The target was the competence protein ComFB, from Bacillaceae.

Target sequence: MIVNAMERIMKDLLDEYQNRLQLTCTCNECLDDILALTLNKTEPRYVTKEEKIMFIKAEFVDKQEMTSLLVKLAECAKIVSDRPLCQKQQKRNDSNHLSYL

Starting nanobody, numbered sequentially along the chain: QVQLQESGGGLVQAGGSLRLSCAASGHTSLIQMVGWFRQAPGKEREFVGAIVIILDVASYADSVKDRFTISRDNAKNTVYLEMNNLKPEDTAVYYCAATGELNAEIGNRRVYDYWGQGTQVTVSS

Predicted complex (target, then binder):
């Protein structure tokens, strides 16, 4: 079984820093959008065993590299927060615009 | 739009401590990252550390890790560099820098749009 270690690492970072990111929507769709955008900006780190994720995590012990991951996460969180695409937010936005014509 | 002014530099003996301040004025709500850089005579300006404001997370160059700490006082629009266990090789002009854009290359001086005038730190033997 092949696993991208960055999926687990980035999910853990999003969970840890969620309250600092000032998200406008915390539904699963928005969180998944943030995670997907961030992973697409991050080089994948494939491993063949889940226990090896810890070794990949250790490579980010350098605070500068870990902070760089967090900055990417914050950039993507802002993109989603500025224009959420979840069904809940899309319905609300459309209703508000239509009510004024 | 943003002006930065460093202060707190001076002469200190090896093993001593010093705290630098970076006071920001102007459109300070735009600042997303604040970095500290230093330049010794005849050398290029090098990264010391930075803080990402929204995350309240700081990162440091390996040479100063565990000796230097970045903190901030939001009410005063001021970022501090606390330097402990100073060594003669820490002698340099220290600059604070800021940018209004998040960028993952936090140690790259080209990312920073605003710069202070610098403050001299001299560490004697």

All structures and outcomes here were computed, and none has been tested by experiment.

## Design 1: position 54

In the presence of Ile54Tyr, predicted binding appeared unaffected. In the binder's CDR2, Ile54 had rested against target Gln22, and the larger tyrosine also reached Leu21. Binder Ala58 gained a backbone hydrogen bond to target Thr67, but binder Val52 and Ile106 lost touch with target Val71 and Gln64, respectively. Gains and losses may have cancelled, and the starting design remained the incumbent.

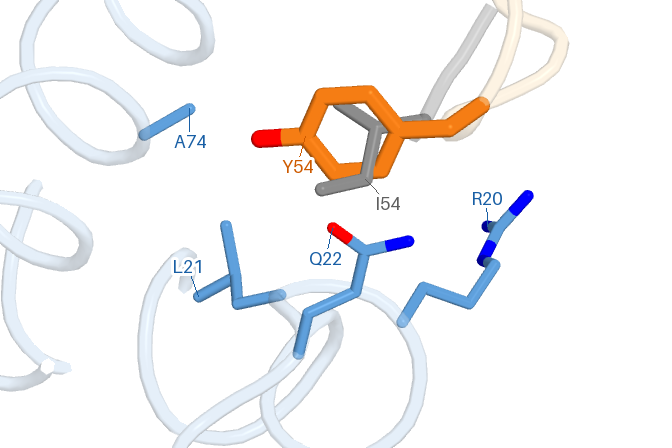
Ile54Tyr near target Arg20, Leu21 and Gln22, with the old side chain gray, the new one orange and the target's residues blue. The close-ups each come from a single predicted structure, whose polar contacts are dashed; only those that persist from model to model count as bonds in the text.

## Design 2: position 55

Computed against the incumbent, Leu55Trp was strongly negative for binding. Leu55, in CDR2, had lain against target Leu70 and made a backbone hydrogen bond to Arg20. With tryptophan, the binder could not be placed reliably. Its double ring may have been too bulky for this spot, and leucine stayed.

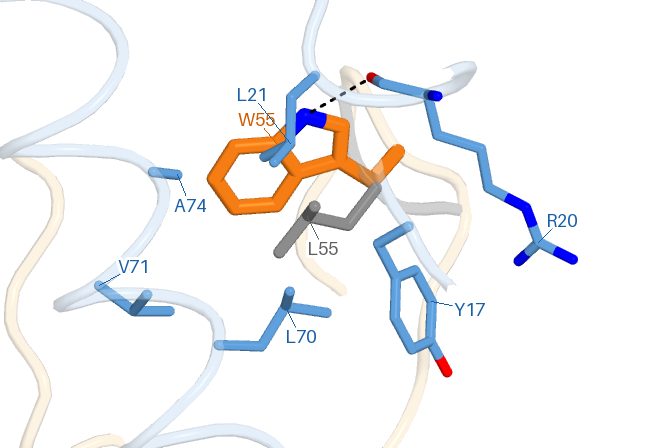
Leu55Trp among target Tyr17, Arg20, Leu21 and Leu70.

## Design 3: position 105

For the binder carrying Glu105Asp, predicted association was on par with the incumbent. Neither acid made a lasting target contact from this CDR3 position, so shortening the side chain probably had little to disturb. The mutation was not kept.

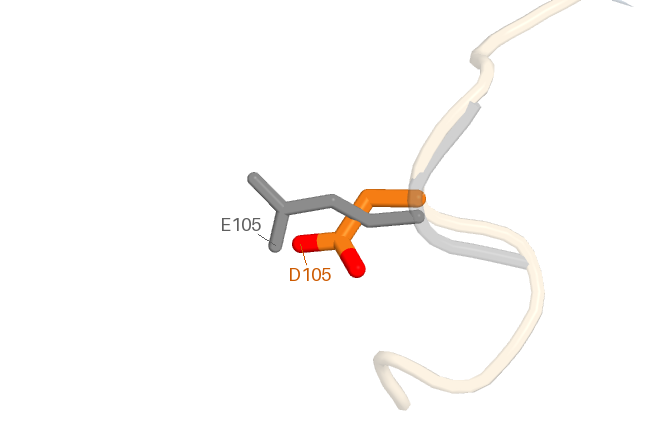
Glu105Asp, with no target residue close enough to be drawn.

## Design 4: position 106

Ile106Phe was flagged as a possible affinity gain in the prediction. In CDR3, isoleucine had touched target Gln64 and Thr67, whereas phenylalanine lay across Thr67, Ser68 and Val71. A flat, nonpolar ring plausibly covered this helix surface better. Binder Ala58 and Tyr60 gained backbone hydrogen bonds to target Thr67 and Gln64, respectively, although binder Ala104 lost its bond to Ser68. This design became the incumbent.

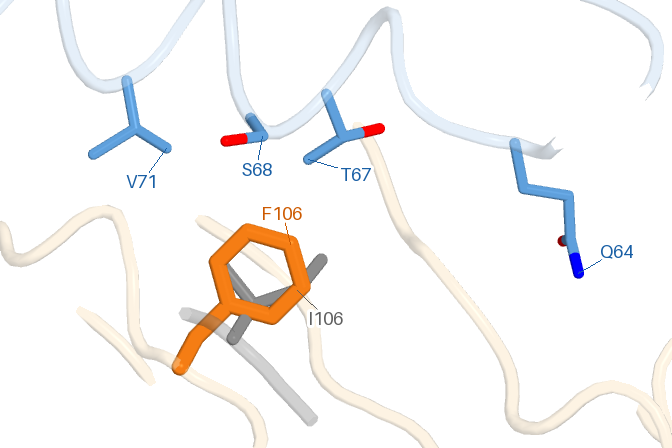
Ile106Phe beside target Gln64, Thr67, Ser68 and Val71.

## Design 5: position 102

With Leu102Val present, predicted binding appeared diminished. Leucine had reached from CDR3 to target Ala74, but the shorter valine met Val71 instead, and binder Val52 lost its own contact with Val71. New contacts, including a backbone hydrogen bond from binder Ala104 to target Glu75, apparently did not compensate. The position seemed to need reach, and leucine was retained.

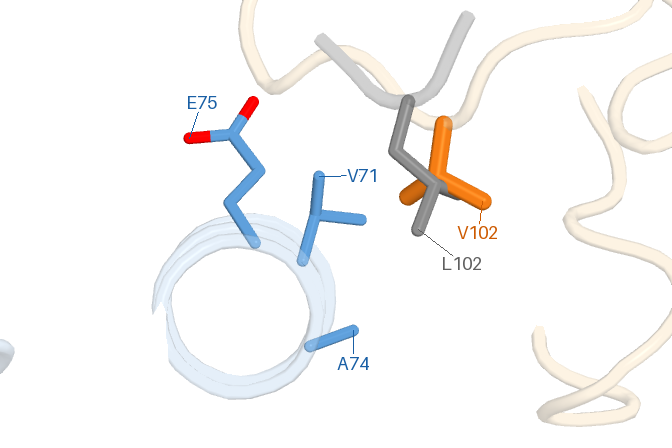
Leu102Val near target Val71, Ala74 and Glu75.

## Design 6: positions 55, 59, 103 and 104

The computed outcome of Leu55Ile + Ser59Thr + Asn103Tyr + Ala104Met was strongly negative for binding. In the incumbent, binder Leu55 had met target Arg20 and Leu70, Ser59 had met Thr67, and Ala104 had met Val71 and Lys72, while Asn103 only grazed the target. The variant had no dependable bound arrangement. Branching close to the backbone at 55 or extra bulk at 104 could have interfered, but neither was isolated. All four mutations were dropped.

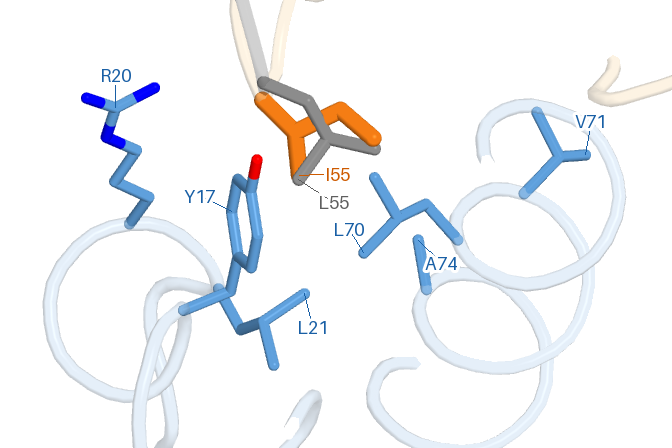
Leu55Ile among target Tyr17, Arg20, Leu21 and Leu70.

## Design 7: positions 102 and 109

For the binder carrying Leu102Tyr + Arg109Pro, predicted association was favored over the incumbent. Tyrosine kept leucine's contact with target Ala74 and extended to Glu75, where a ring with a polar tip might suit the mixed surface. Binder Met33, in CDR1, replaced Val52 against target Val71, and binder Ile54 gained contacts with Leu21 and Gln22.

Position 109 had no stable target contact before or after, though proline could have stiffened CDR3. Credit could not be divided, and both mutations entered the new incumbent.

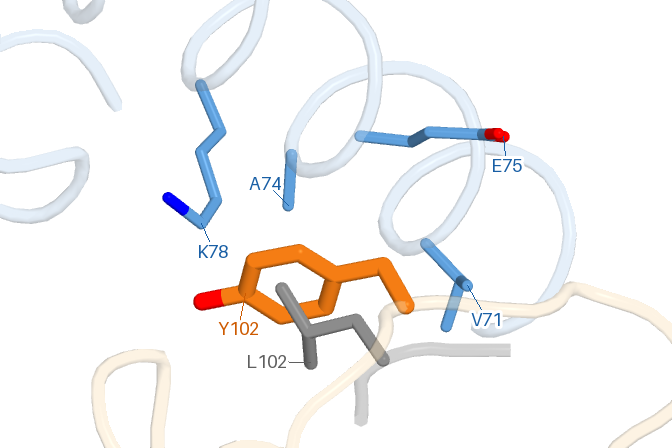
Leu102Tyr beside target Val71, Ala74, Glu75 and Lys78.

## Design 8: positions 54, 102, 103 and 106

Ile54Met + Tyr102Ile + Asn103Gln + Phe106Leu was flagged for a large predicted affinity loss. Binder Met54 and Ile102 kept their predecessors' target partners, and position 103 stayed peripheral. Leu106, however, held only target Val71, giving up Thr67 and Ser68. Binder Met33 also left Val71, and binder Leu55 left Tyr17 and no longer nestled against Arg20. Removing two aromatic rings may have loosened the whole interface, though no single mutation could be blamed. The incumbent stood.

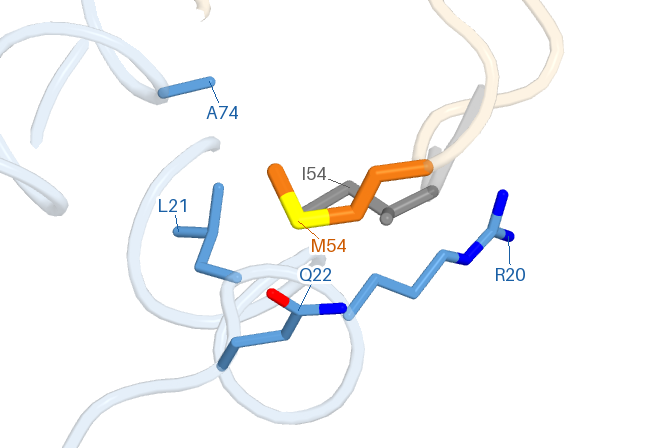
Ile54Met near target Arg20, Leu21 and Gln22.

## Design 9: positions 102, 103, 104 and 110

In the presence of Tyr102Trp + Asn103Ser + Ala104Ser + Arg110Glu, predicted binding appeared greatly diminished. Binder Tyr102 had covered target Ala74 and Glu75, and Ala104 had touched Lys72, while the other two positions made little contact. No trustworthy complex emerged, so the cause remained open among a larger ring, altered polarity and a reversed charge. Nothing was carried forward.

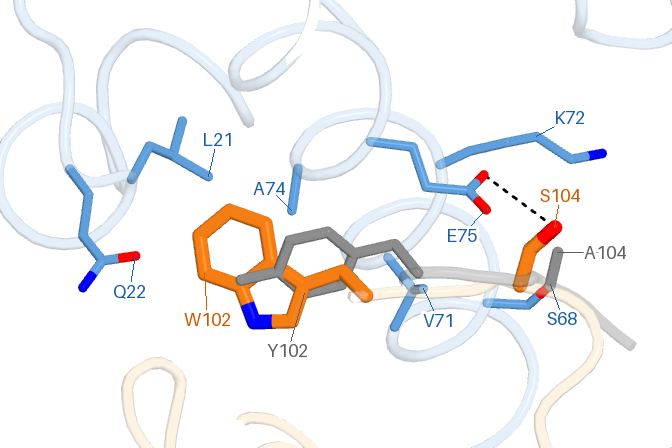
Tyr102Trp and Ala104Ser near target Val71, Lys72, Ala74 and Glu75.

## Design 10: position 55

Computed against the incumbent, Leu55Phe was flat for binding. Leucine by now sat among target Tyr17, Arg20, Leu21 and Leu70. Phenylalanine kept these contacts and the backbone hydrogen bond to Arg20, and added Ala74. However, binder Val57 lost Tyr17 and Leu70, and binder Ile54 lost Gln22. This largely nonpolar patch seemed to accept a single ring at its neighbors' expense. The incumbent was unchanged.

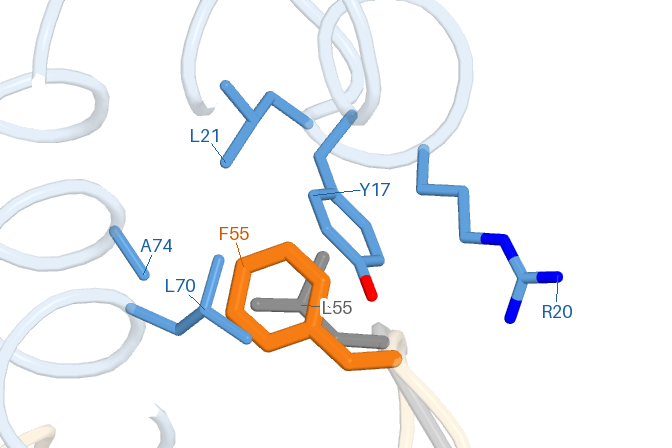
Leu55Phe among target Tyr17, Arg20, Leu21, Leu70 and Ala74.

## Design 11: positions 55, 58, 59 and 103

For the binder carrying Leu55Phe + Ala58Thr + Ser59Pro + Asn103Asp, predicted association was favored over the incumbent. Phe55 made the same trade as before. Thr58 lost alanine's backbone hydrogen bond to target Thr67 and only brushed Lys63, and Asp103 remained marginal. Where Ser59 had touched only target Thr67, proline spanned Lys63, Gln64 and Thr67. Binder Val52, Val57 and Phe106 picked up target Val71, Thr67 and Gln64, respectively.

Since Leu55Phe alone had been neutral, the gain probably needed at least one other mutation. Proline's compact, rigid ring against the helix was a plausible but unproven contributor. All four entered the new incumbent.

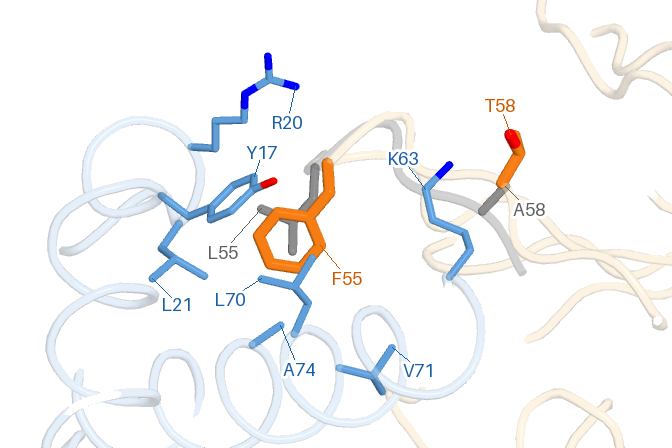
Leu55Phe and Ala58Thr with target Tyr17, Arg20, Leu21, Lys63 and Leu70.

## Design 12: positions 33, 55, 102 and 104

The prediction flagged Met33Tyr + Phe55Ile + Tyr102Phe + Ala104Trp for a large affinity loss. All four binder positions had touched the target: 33 and 102 at Val71, 55 around Leu70, and 104 at Ser68 and Lys72. The variant found no convincing placement and was discarded. Like Design 6, it combined isoleucine at 55 with a bulky residue at 104, which made both suspect without separating them.

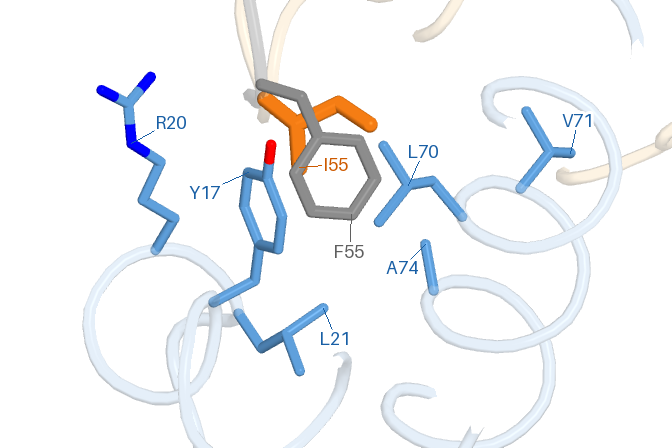
Phe55Ile, laid onto the earlier design's pose, among target Tyr17, Arg20, Leu21 and Leu70.

## Design 13: positions 57 and 103

With Val57Ile + Asp103Gln present, predicted binding appeared unaffected. Isoleucine met target Thr67 as valine had, and glutamine, like aspartate, only skimmed Val71. Binder Ile54 lost target Leu21 and binder Tyr102 lost Val71, without evident cost. The extra carbon at 57 and the charge at 103 seemed to matter little, and neither mutation was kept.

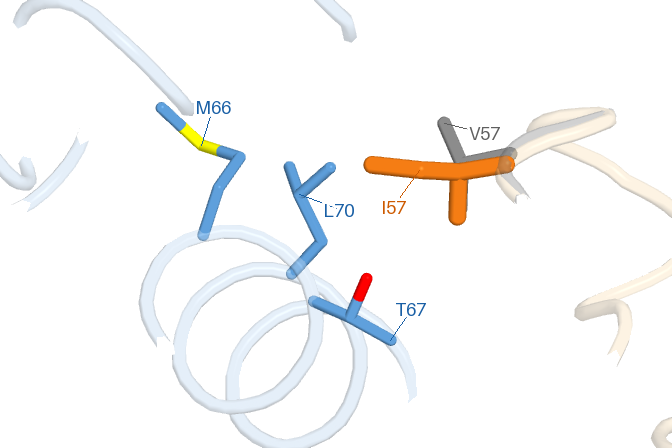
Val57Ile beside target Met66, Thr67 and Leu70.

## Design 14: positions 54, 57, 58 and 102

The computed result for Ile54Thr + Val57Ile + Thr58Ile + Tyr102Phe was strongly negative for binding. The complex was too uncertain to show new contacts. Ile57 had been tolerated in Design 13, so suspicion fell more on the others: a polar threonine facing target Leu21, added bulk near Lys63, or the missing hydroxyl at binder position 102, beside target Glu75. The incumbent stayed.

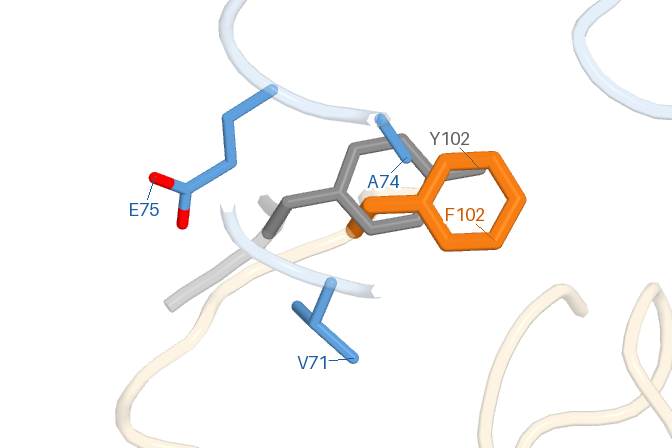
Tyr102Phe beside target Val71, Ala74 and Glu75.

## Design 15: positions 54, 58, 59 and 106

For the binder carrying Ile54Pro + Thr58Trp + Pro59Trp + Phe106Ser, predicted association was heavily disfavored relative to the incumbent. No bound position could be trusted. Binder Pro59 and Phe106 had together covered target Lys63, Gln64, Thr67 and Ser68. Two tryptophans may have crowded that helix while serine left it bare, and proline at 54 could have distorted CDR2. The set was rejected.

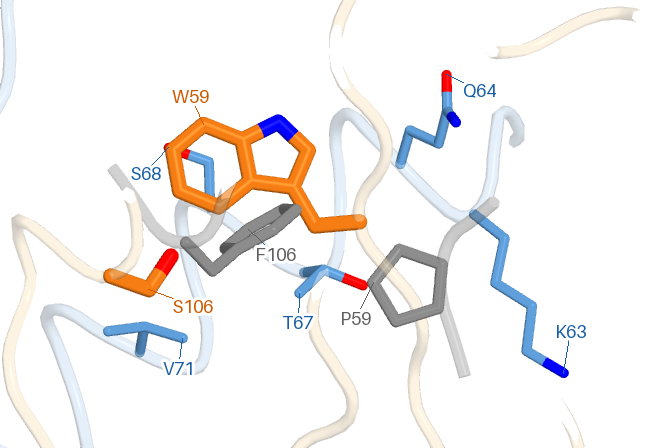
Pro59Trp and Phe106Ser along target Lys63, Gln64, Thr67, Ser68 and Val71.

## Design 16: positions 55, 56, 102 and 104

Phe55Tyr + Asp56Tyr + Tyr102Glu + Ala104Gly drew a flag for a large predicted affinity loss. Again the bound arrangement was unresolved, so explanations were tentative. Binder Tyr55 would bring a hydroxyl into the patch around target Leu21 and Leu70, and binder Glu102 would put an acid beside target Glu75. Tyr56 replaced an acid at the fringe of target Arg20, and Gly104 removed the methyl group that had sat by Ser68 and Lys72. None was adopted.

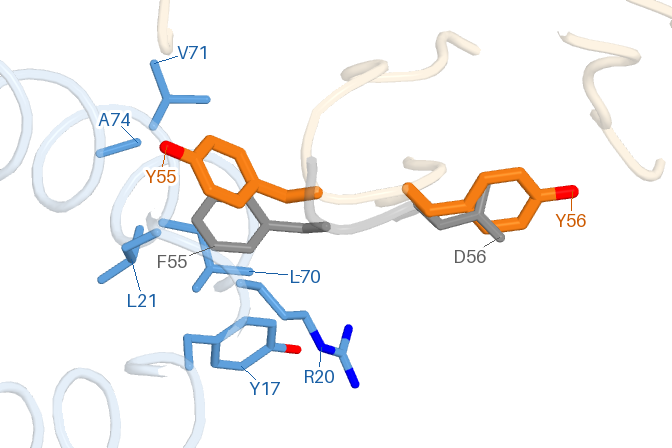
Phe55Tyr and Asp56Tyr near target Tyr17, Arg20, Leu21 and Leu70.

## What the predictions favored

Design 11 was the best overall, with a confidently modelled interface and far better predicted binding than the start. It carried Leu55Phe + Ala58Thr + Ser59Pro + Leu102Tyr + Asn103Asp + Ile106Phe + Arg109Pro.

Final sequence: QVQLQESGGGLVQAGGSLRLSCAASGHTSLIQMVGWFRQAPGKEREFVGAIVIIFDVTPYADSVKDRFTISRDNAKNTVYLEMNNLKPEDTAVYYCAATGEYDAEFGNPRVYDYWGQGTQVTVSS

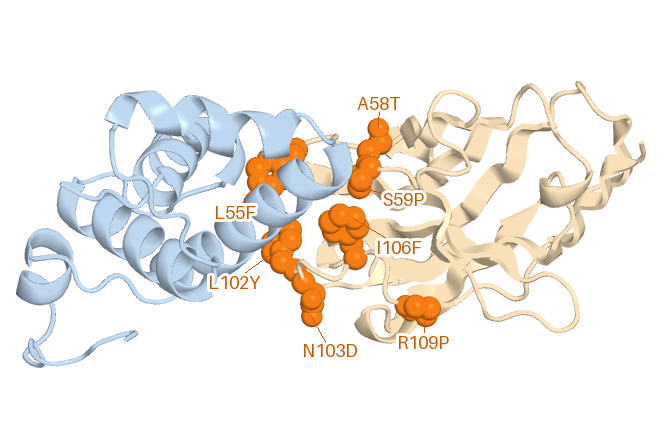
The final complex, with the target pale blue, the binder pale orange and the side chains that differ from the start as orange spheres.

The predictions favored nonpolar coverage of the target's helical surface from Lys63 to Glu75 and the adjoining Tyr17, Arg20 and Leu21. Binder position 55 suited leucine or phenylalanine, with a backbone hydrogen bond to target Arg20. Phenylalanine at 106, over target Thr67 and Ser68, was the only gain traced to a single mutation. Tyrosine at 102, reaching target Ala74 and Glu75, and proline at 59, against Lys63, Gln64 and Thr67, were favored within combinations. Binder Met33, Val52, Ile54 and Val57 gave nonpolar support, while positions 103 and 105 appeared tolerant of modest changes.

The clearest things to avoid were tryptophan at 55 and the short valine at 102. Isoleucine or tyrosine at 55, replacing the small alanine at 104, and removing the ring at 106 were also disfavored, but only alongside other mutations.